A binder for this site on an eL8/eL30/eS12/Gadd45 domain-containing ribosomal protein from unclassified Bacillota had to cover a patch of phenylalanines, alanines and leucine while accommodating the arginines, histidine and aspartate around it. Burying nonpolar surface is favorable, but stripping water from a polar group is costly unless it finds a partner.

Target sequence: MNPASILGFAQAAGRLASGDGAVERALRQGRAVLVLIAVDAGAVTVRRFQHLCSAAGVPWIHWGRKAVLGSWLGQRPRAVLAVCDPHFARLLREAVGEGETS

Starting binder, a 92-residue minibinder: NLLDKIAEYLRKAIKEVNDENIRDLAEIFLMLVRRIRELLKESGNSGFDEKLKKVEEKLKNAKNSEEFVEVLKEFLKILEEMKKEKAKKEAQ

A model of the two together, with the target as the first chain:
Amino acid sequence: MNPASILGFAQAAGRLASGDGAVERALRQGRAVLVLIAVDAGAVTVRRFQHLCSAAGVPWIHWGRKAVLGSWLGQRPRAVLAVCDPHFARLLREAVGEGETS
Amino acid sequence: NLLDKIAEYLRKAIKEVNDENIRDLAEIFLMLVRRIRELLKESGNSGFDEKLKKVEEKLKNAKNSEEFVEVLKEFLKILEEMKKEKAKKEAQ
């Protein structure tokens, strides 16, 4: 199953937070299971969310481009996403490969 | 559009279901049918809810890929009916 489908499923199920504010809220509320940071996210954004994820004990990966991630979700470019379900998080990790984590 | 996205995912799953992915797909589509039922309840629209309730129960109880595929086809049919009813109301 490819990453676009997995993210689309998570969004449709109400288990995806997208964008800086929503992801930060999901982390604070303990809903985030995996954070995805776009490879072309700005350095300030990368450092901020790496720090937030570390503080929350939530893993993160660098994958995908802002414009592509946004287009898959029917949204504007998105630098950060939070997967808020362990099944979708596992599927995404498998589809992206055992890639980068915090 | 949510209904269009879920219909697209159903069509893909019907073609791709196998012994390795059936549990993952079942969990995904259980979450999706429950989400649609929640949205129907919030809008006060109960017309399709009873049909979706049956799909939810069948997803829980499907024992093999053949049964699972038939349940996915039923879910897709309901979504296509919901899309037609929505388009019909918007054209009025």

All structures and binding outcomes here were computed, and none was measured in the lab. The starting binder met the target with its first two helices. Each design applied one or two swaps to the incumbent, the best binder up to that point.

When M31Y was introduced into the starting binder, predicted binding weakened. The binder's M31, on helix 2, had packed against the target's D85 and F88, whereas the tyrosine design could not be placed with confidence. A rigid ring may have fitted poorly where a flexible chain had lain.

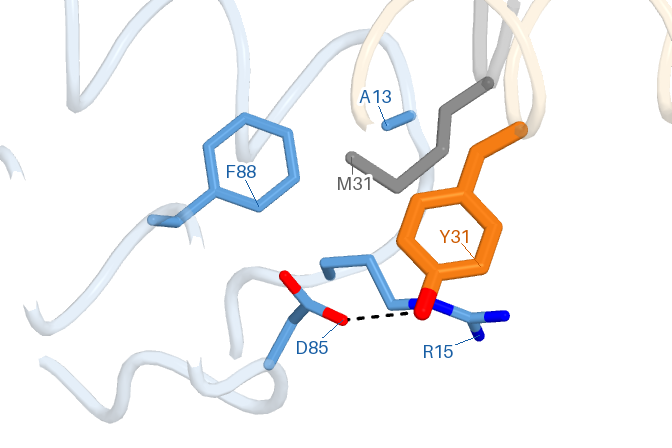
M31Y beside the target's R15, D85 and F88, with the old side chain gray, the new one orange and target residues blue. Throughout, dashed lines are the polar contacts of just the one model drawn; the text follows the consensus of the predictions, so the two can differ.

For R35F, the verdict was that modelled binding deteriorated. The binder's R35, farther along helix 2, had rested on the target's A13, and phenylalanine left the binding mode uncertain. The ring presumably could not replace arginine's reach or its ability to donate hydrogen bonds.

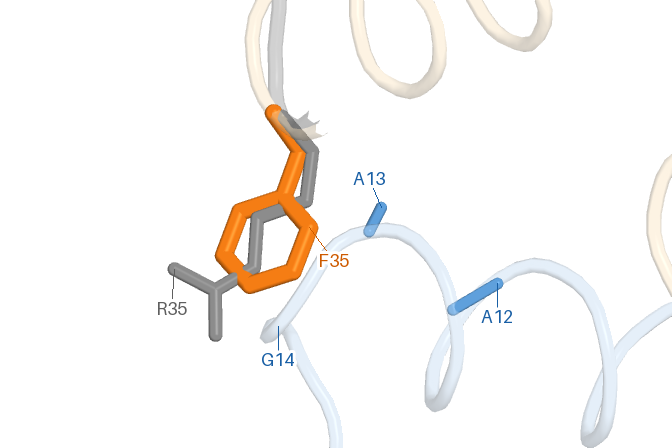
R35F laid onto the earlier design's pose, near the target's A12, A13 and G14.

The design carrying Y9V outperformed the incumbent in predicted binding. Valine at this helix 1 position covered the target's G8 and F9, as tyrosine had. Elsewhere, the binder's E16 gained a hydrogen bond to the target's S5, its R35 gained one to the backbone of target A12, and its L25 reached target F9. Packing was lost between binder L2, I28 and M31 and target A12, L91 and D85, respectively. The smaller side chain probably let the helices settle differently, and Y9V was carried forward.

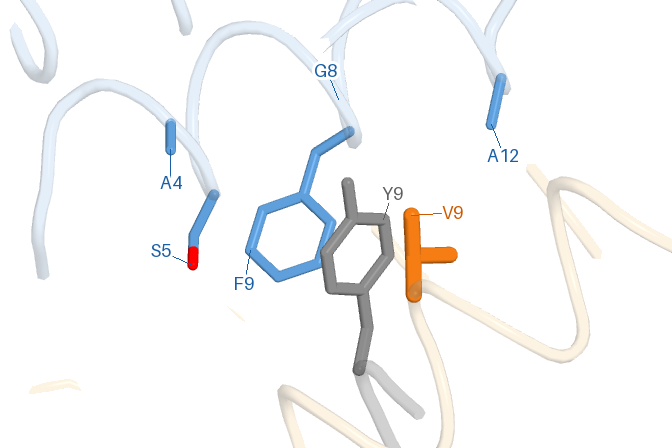
Y9V facing the target's G8, F9 and A12.

The D24T design's predicted affinity sank below the incumbent's. The binder's D24, on helix 2, had packed against the target's L91, and in the starting model it had also formed a salt bridge with target R90. Threonine gave no dependable pose, perhaps because that edge of the site favored a negative charge.

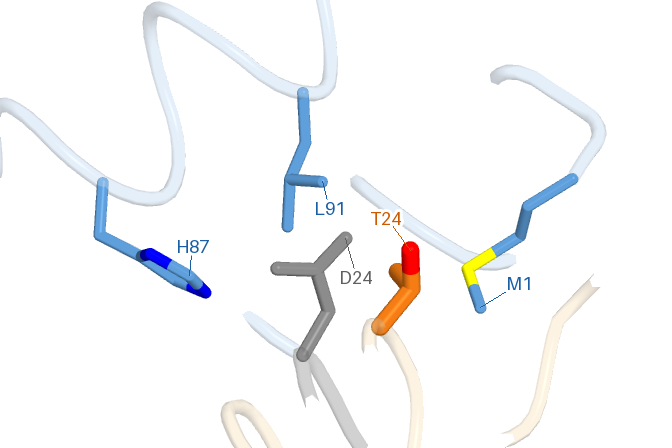
D24T near the target's M1, H87 and L91.

Carrying A13F on helix 1, the binder was predicted to bind worse than the incumbent. Alanine had only grazed the target's F9, while phenylalanine reached target M1. The binder's D24 and I28 gained contacts around target H87, but its E16 lost the hydrogen bond to target S5, and its L25 and L32 came off target F9 and A12. The added bulk apparently shifted the interface at a net cost.

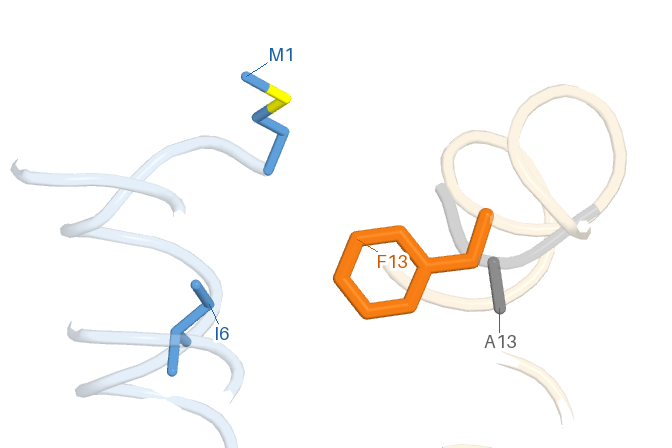
A13F near the target's M1 and I6, with the old binder laid onto the new pose.

In silico, E27A lowered affinity. Glutamate at this helix 2 position had hardly touched the target's H87, and alanine packed against it. The binder's D24 also gained a hydrogen bond to that histidine, although its L32 lost contact with target A12. These mixed changes did not clearly explain the decline.

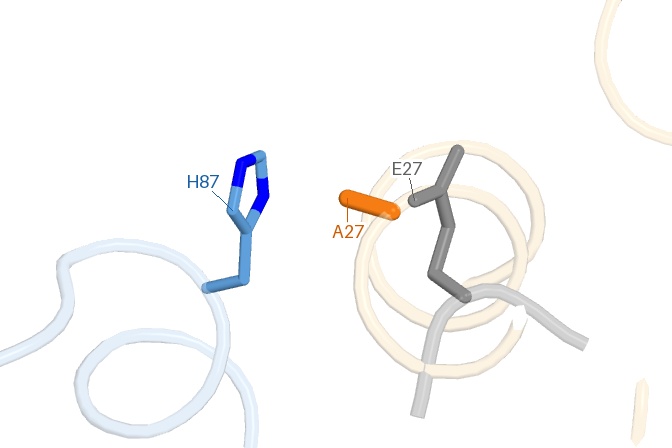
E27A beside the target's H87.

With E27T introduced instead, predicted binding improved. Threonine also packed against the target's H87, with no contacts gained or lost elsewhere. Since alanine had reached the same ring and fared worse, neither that contact nor removal of the charge was sufficient, and threonine's branched shape may have mattered. E27T joined Y9V in the incumbent.

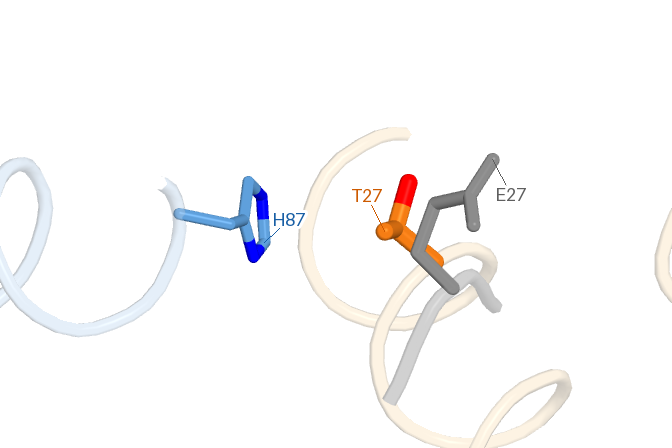
E27T beside the target's H87.

The verdict on L2F with E16D, both on helix 1, was a large drop in modelled binding. Phenylalanine merely brushed the target's A12, as leucine had, while aspartate lost glutamate's hydrogen bond to target S5. Packing of binder K5 on target Q11 and binder D24 on target H87 also disappeared. Aspartate was plausibly too short, but the swaps were not tested separately.

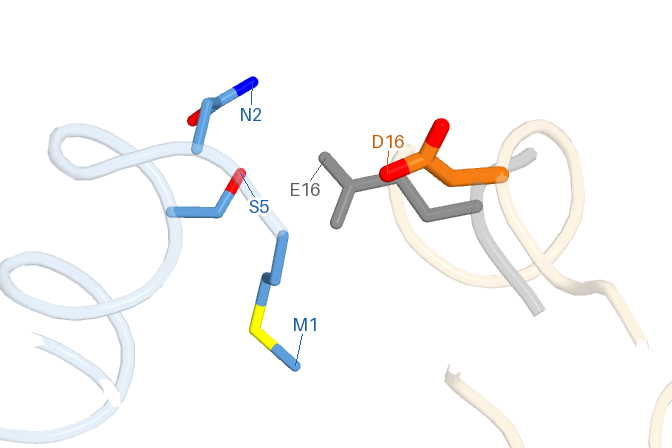
E16D near the target's M1, N2 and S5.

The D24L design fell far short of the incumbent in predicted binding. By then, the binder's D24 packed on the target's H87 and L91, hydrogen-bonded to the histidine and formed a salt bridge with target R90. Leucine, similar in shape but capable of neither polar interaction, yielded no reliable complex. Together with D24T, this suggested that the carboxylate mattered.

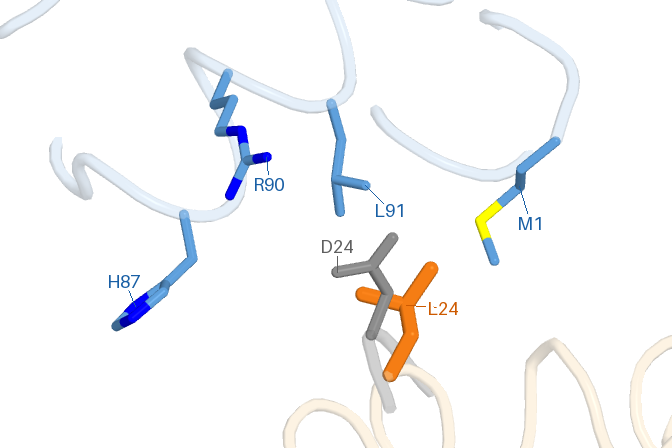
D24L among the target's M1, H87, R90 and L91.

With K12Q and L32I together, predicted affinity rose far above the incumbent's. Glutamine on helix 1 only skimmed the target's S5, like the lysine before it, and isoleucine on helix 2 kept leucine's packing on target A12 and A13. The gains appeared nearby: the binder's M31 packed on target R15 and D85, and its R35 added a hydrogen bond to the backbone of target Q11. Altered branching may have reseated helix 2, or losing a positive charge may have helped. Neither swap could be credited alone, and both were kept.

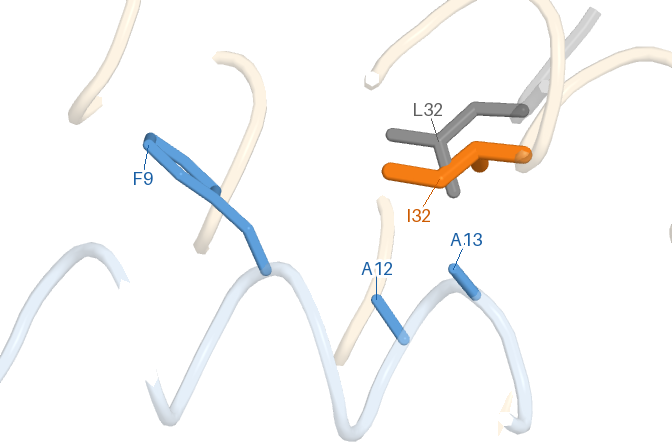
L32I against the target's F9, A12 and A13.

Carrying D24K and R35A, the binder was expected to bind far worse. Its D24 had engaged the target's M1, H87, R90 and L91, while its R35 had bonded to the backbone of target Q11 and A12 and packed on target A13 and G14. The new design could not be confidently positioned. Lysine could have repelled target R90, and alanine had no side-chain hydrogen bonds to offer, but their shares of the loss were unresolved.

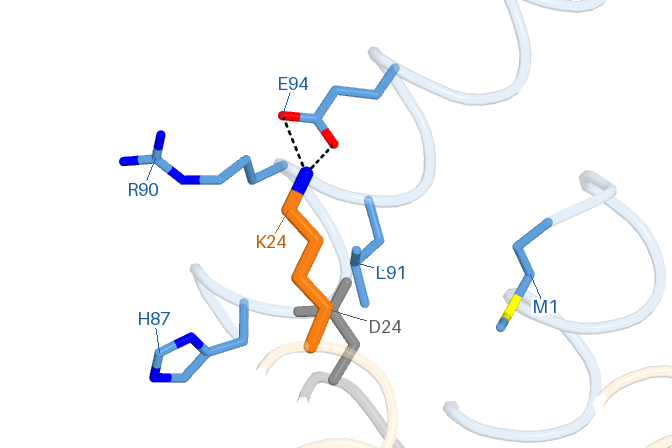
D24K near the target's H87, R90, L91 and E94.

In silico, K53R with N61G left affinity about where it was. Both positions lay on the binder's third helix and made no lasting target contact before or after, which likely explained the indifference. The incumbent stayed.

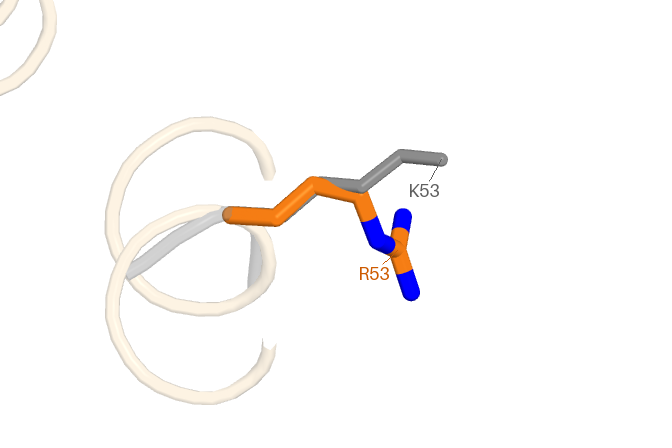
K53R, with no target residue close enough to be drawn.

When M31R was introduced, predicted binding weakened. Methionine had packed on the target's R15, D85 and F88. Arginine kept the packing on target D85 and formed a salt bridge with it, but lost target F88 and brought its positive charge close to target R15. Repulsion and lost nonpolar contact seemed to outweigh the new ion pair.

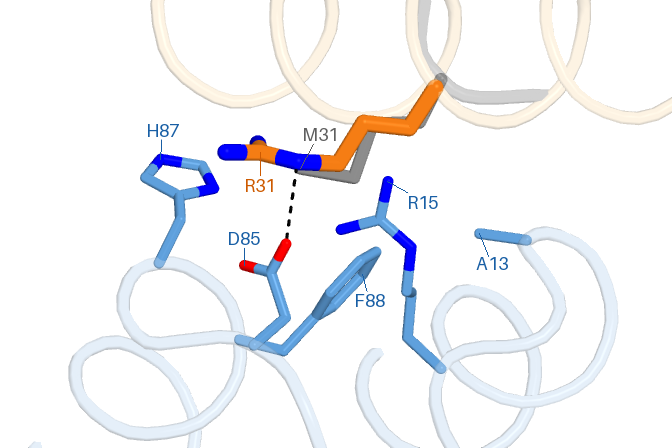
M31R among the target's R15, D85, H87 and F88.

For I28S, on helix 2, the verdict was that modelled binding held roughly steady. Serine gave up isoleucine's contact with the target's M1, kept target F9 and F88, and hydrogen-bonded to target H87. The binder's D24 now bonded to that histidine through its backbone, its M31 traded target R15 for H87, and its V9 left target A12. Gains and losses may have balanced, and isoleucine was retained.

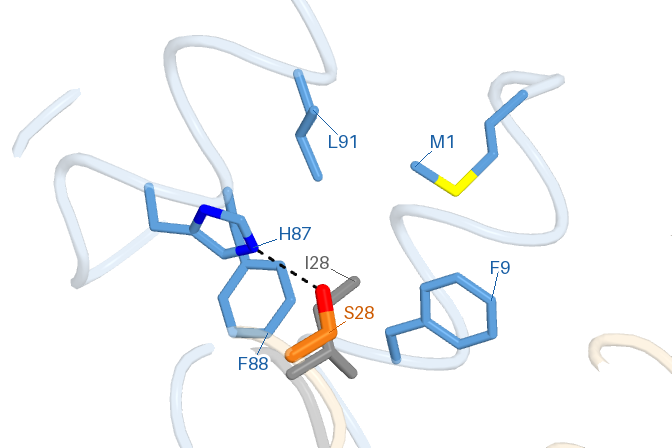
I28S among the target's M1, F9, H87 and F88.

The V9A design roughly matched the incumbent in predicted binding. Alanine kept the target's F9 but lost valine's contacts with target G8 and A12, and binder K5 lost its hydrogen bond to target Q11. New packing of binder Q12 on target F9 may have compensated. A small side chain seemed sufficient here, though valine stayed.

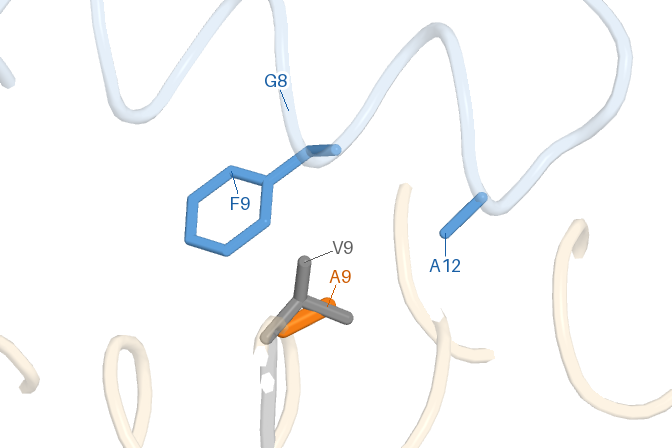
V9A facing the target's G8, F9 and A12.

The A13G design's predicted affinity stayed about level. The binder's A13 had come to pack on the target's F9, and glycine kept only a glancing contact, while binder Q12 again moved onto that ring. Considered alongside A13F, the position appeared to tolerate shrinking better than added bulk. The swap was not adopted.

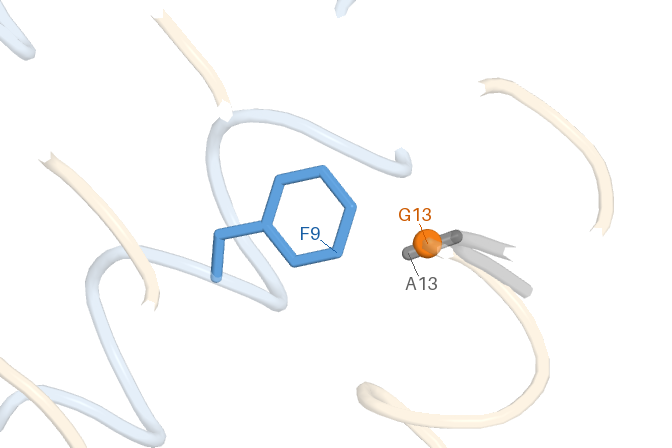
A13G beside the target's F9.

Carrying R35Q, the binder was predicted to bind worse. Glutamine still touched the target's A13, but lost arginine's contact with target G14 and its hydrogen bonds to the backbone of target Q11 and A12. The binder's D24 also lost its hydrogen bond to target H87, and its M31 shifted from target R15 to H87. Glutamine probably lacked the reach and charge to engage the exposed carbonyls at the end of the target helix.

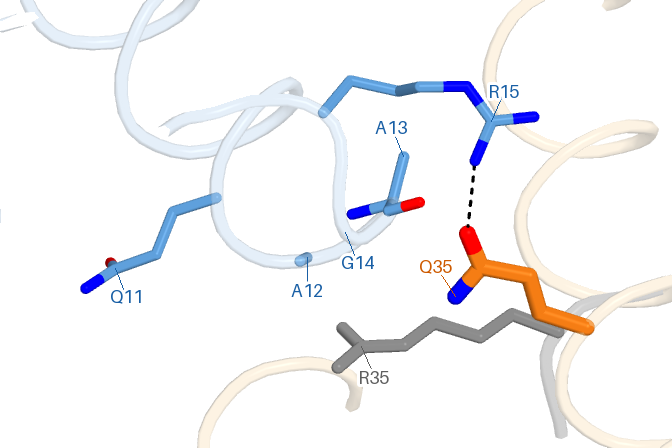
R35Q near the target's Q11, A12, A13 and G14.

The best design overall carried Y9V, K12Q, E27T and L32I. It had a confidently modelled interface and was predicted to bind far better than the starting binder.

Final binder: NLLDKIAEVLRQAIKEVNDENIRDLATIFLMIVRRIRELLKESGNSGFDEKLKKVEEKLKNAKNSEEFVEVLKEFLKILEEMKKEKAKKEAQ

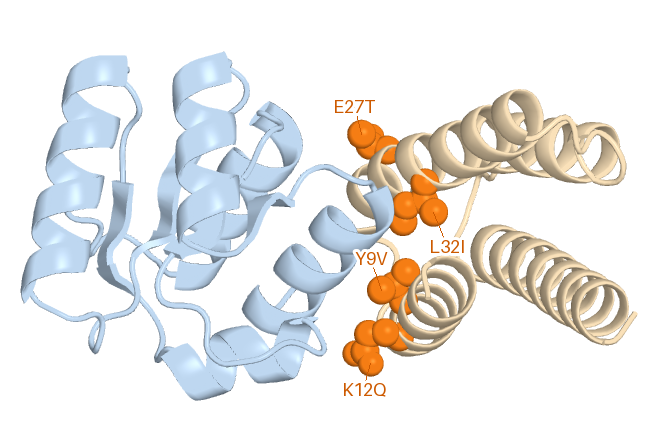
The final complex, with the target pale blue, the binder pale orange and side chains that differ from the start as orange spheres.

The predictions favored a compact nonpolar center flanked by polar anchors. The binder's V9, A13, L25, I28 and F29 surrounded the target's F9, with small side chains preferred to aromatics at binder positions 9 and 13, and serine tolerated at 28. Binder I32 covered target A12 and A13, although its benefit was seen only together with K12Q. Flexible, uncharged M31 suited target R15, D85 and F88, and threonine was the best residue tried at binder position 27, against target H87.

At the edges, the models favored the binder's D24 carboxylate for target H87 and R90, and its R35 for the backbone of target Q11 and A12. Binder K5 and E16 added hydrogen bonds to target Q11 and S5, with less direct evidence of their importance. The changes they disfavored were replacing D24 or R35, putting aromatic bulk at binder positions 9, 13 or 31, and placing a positive charge at binder position 31, beside the target's R15.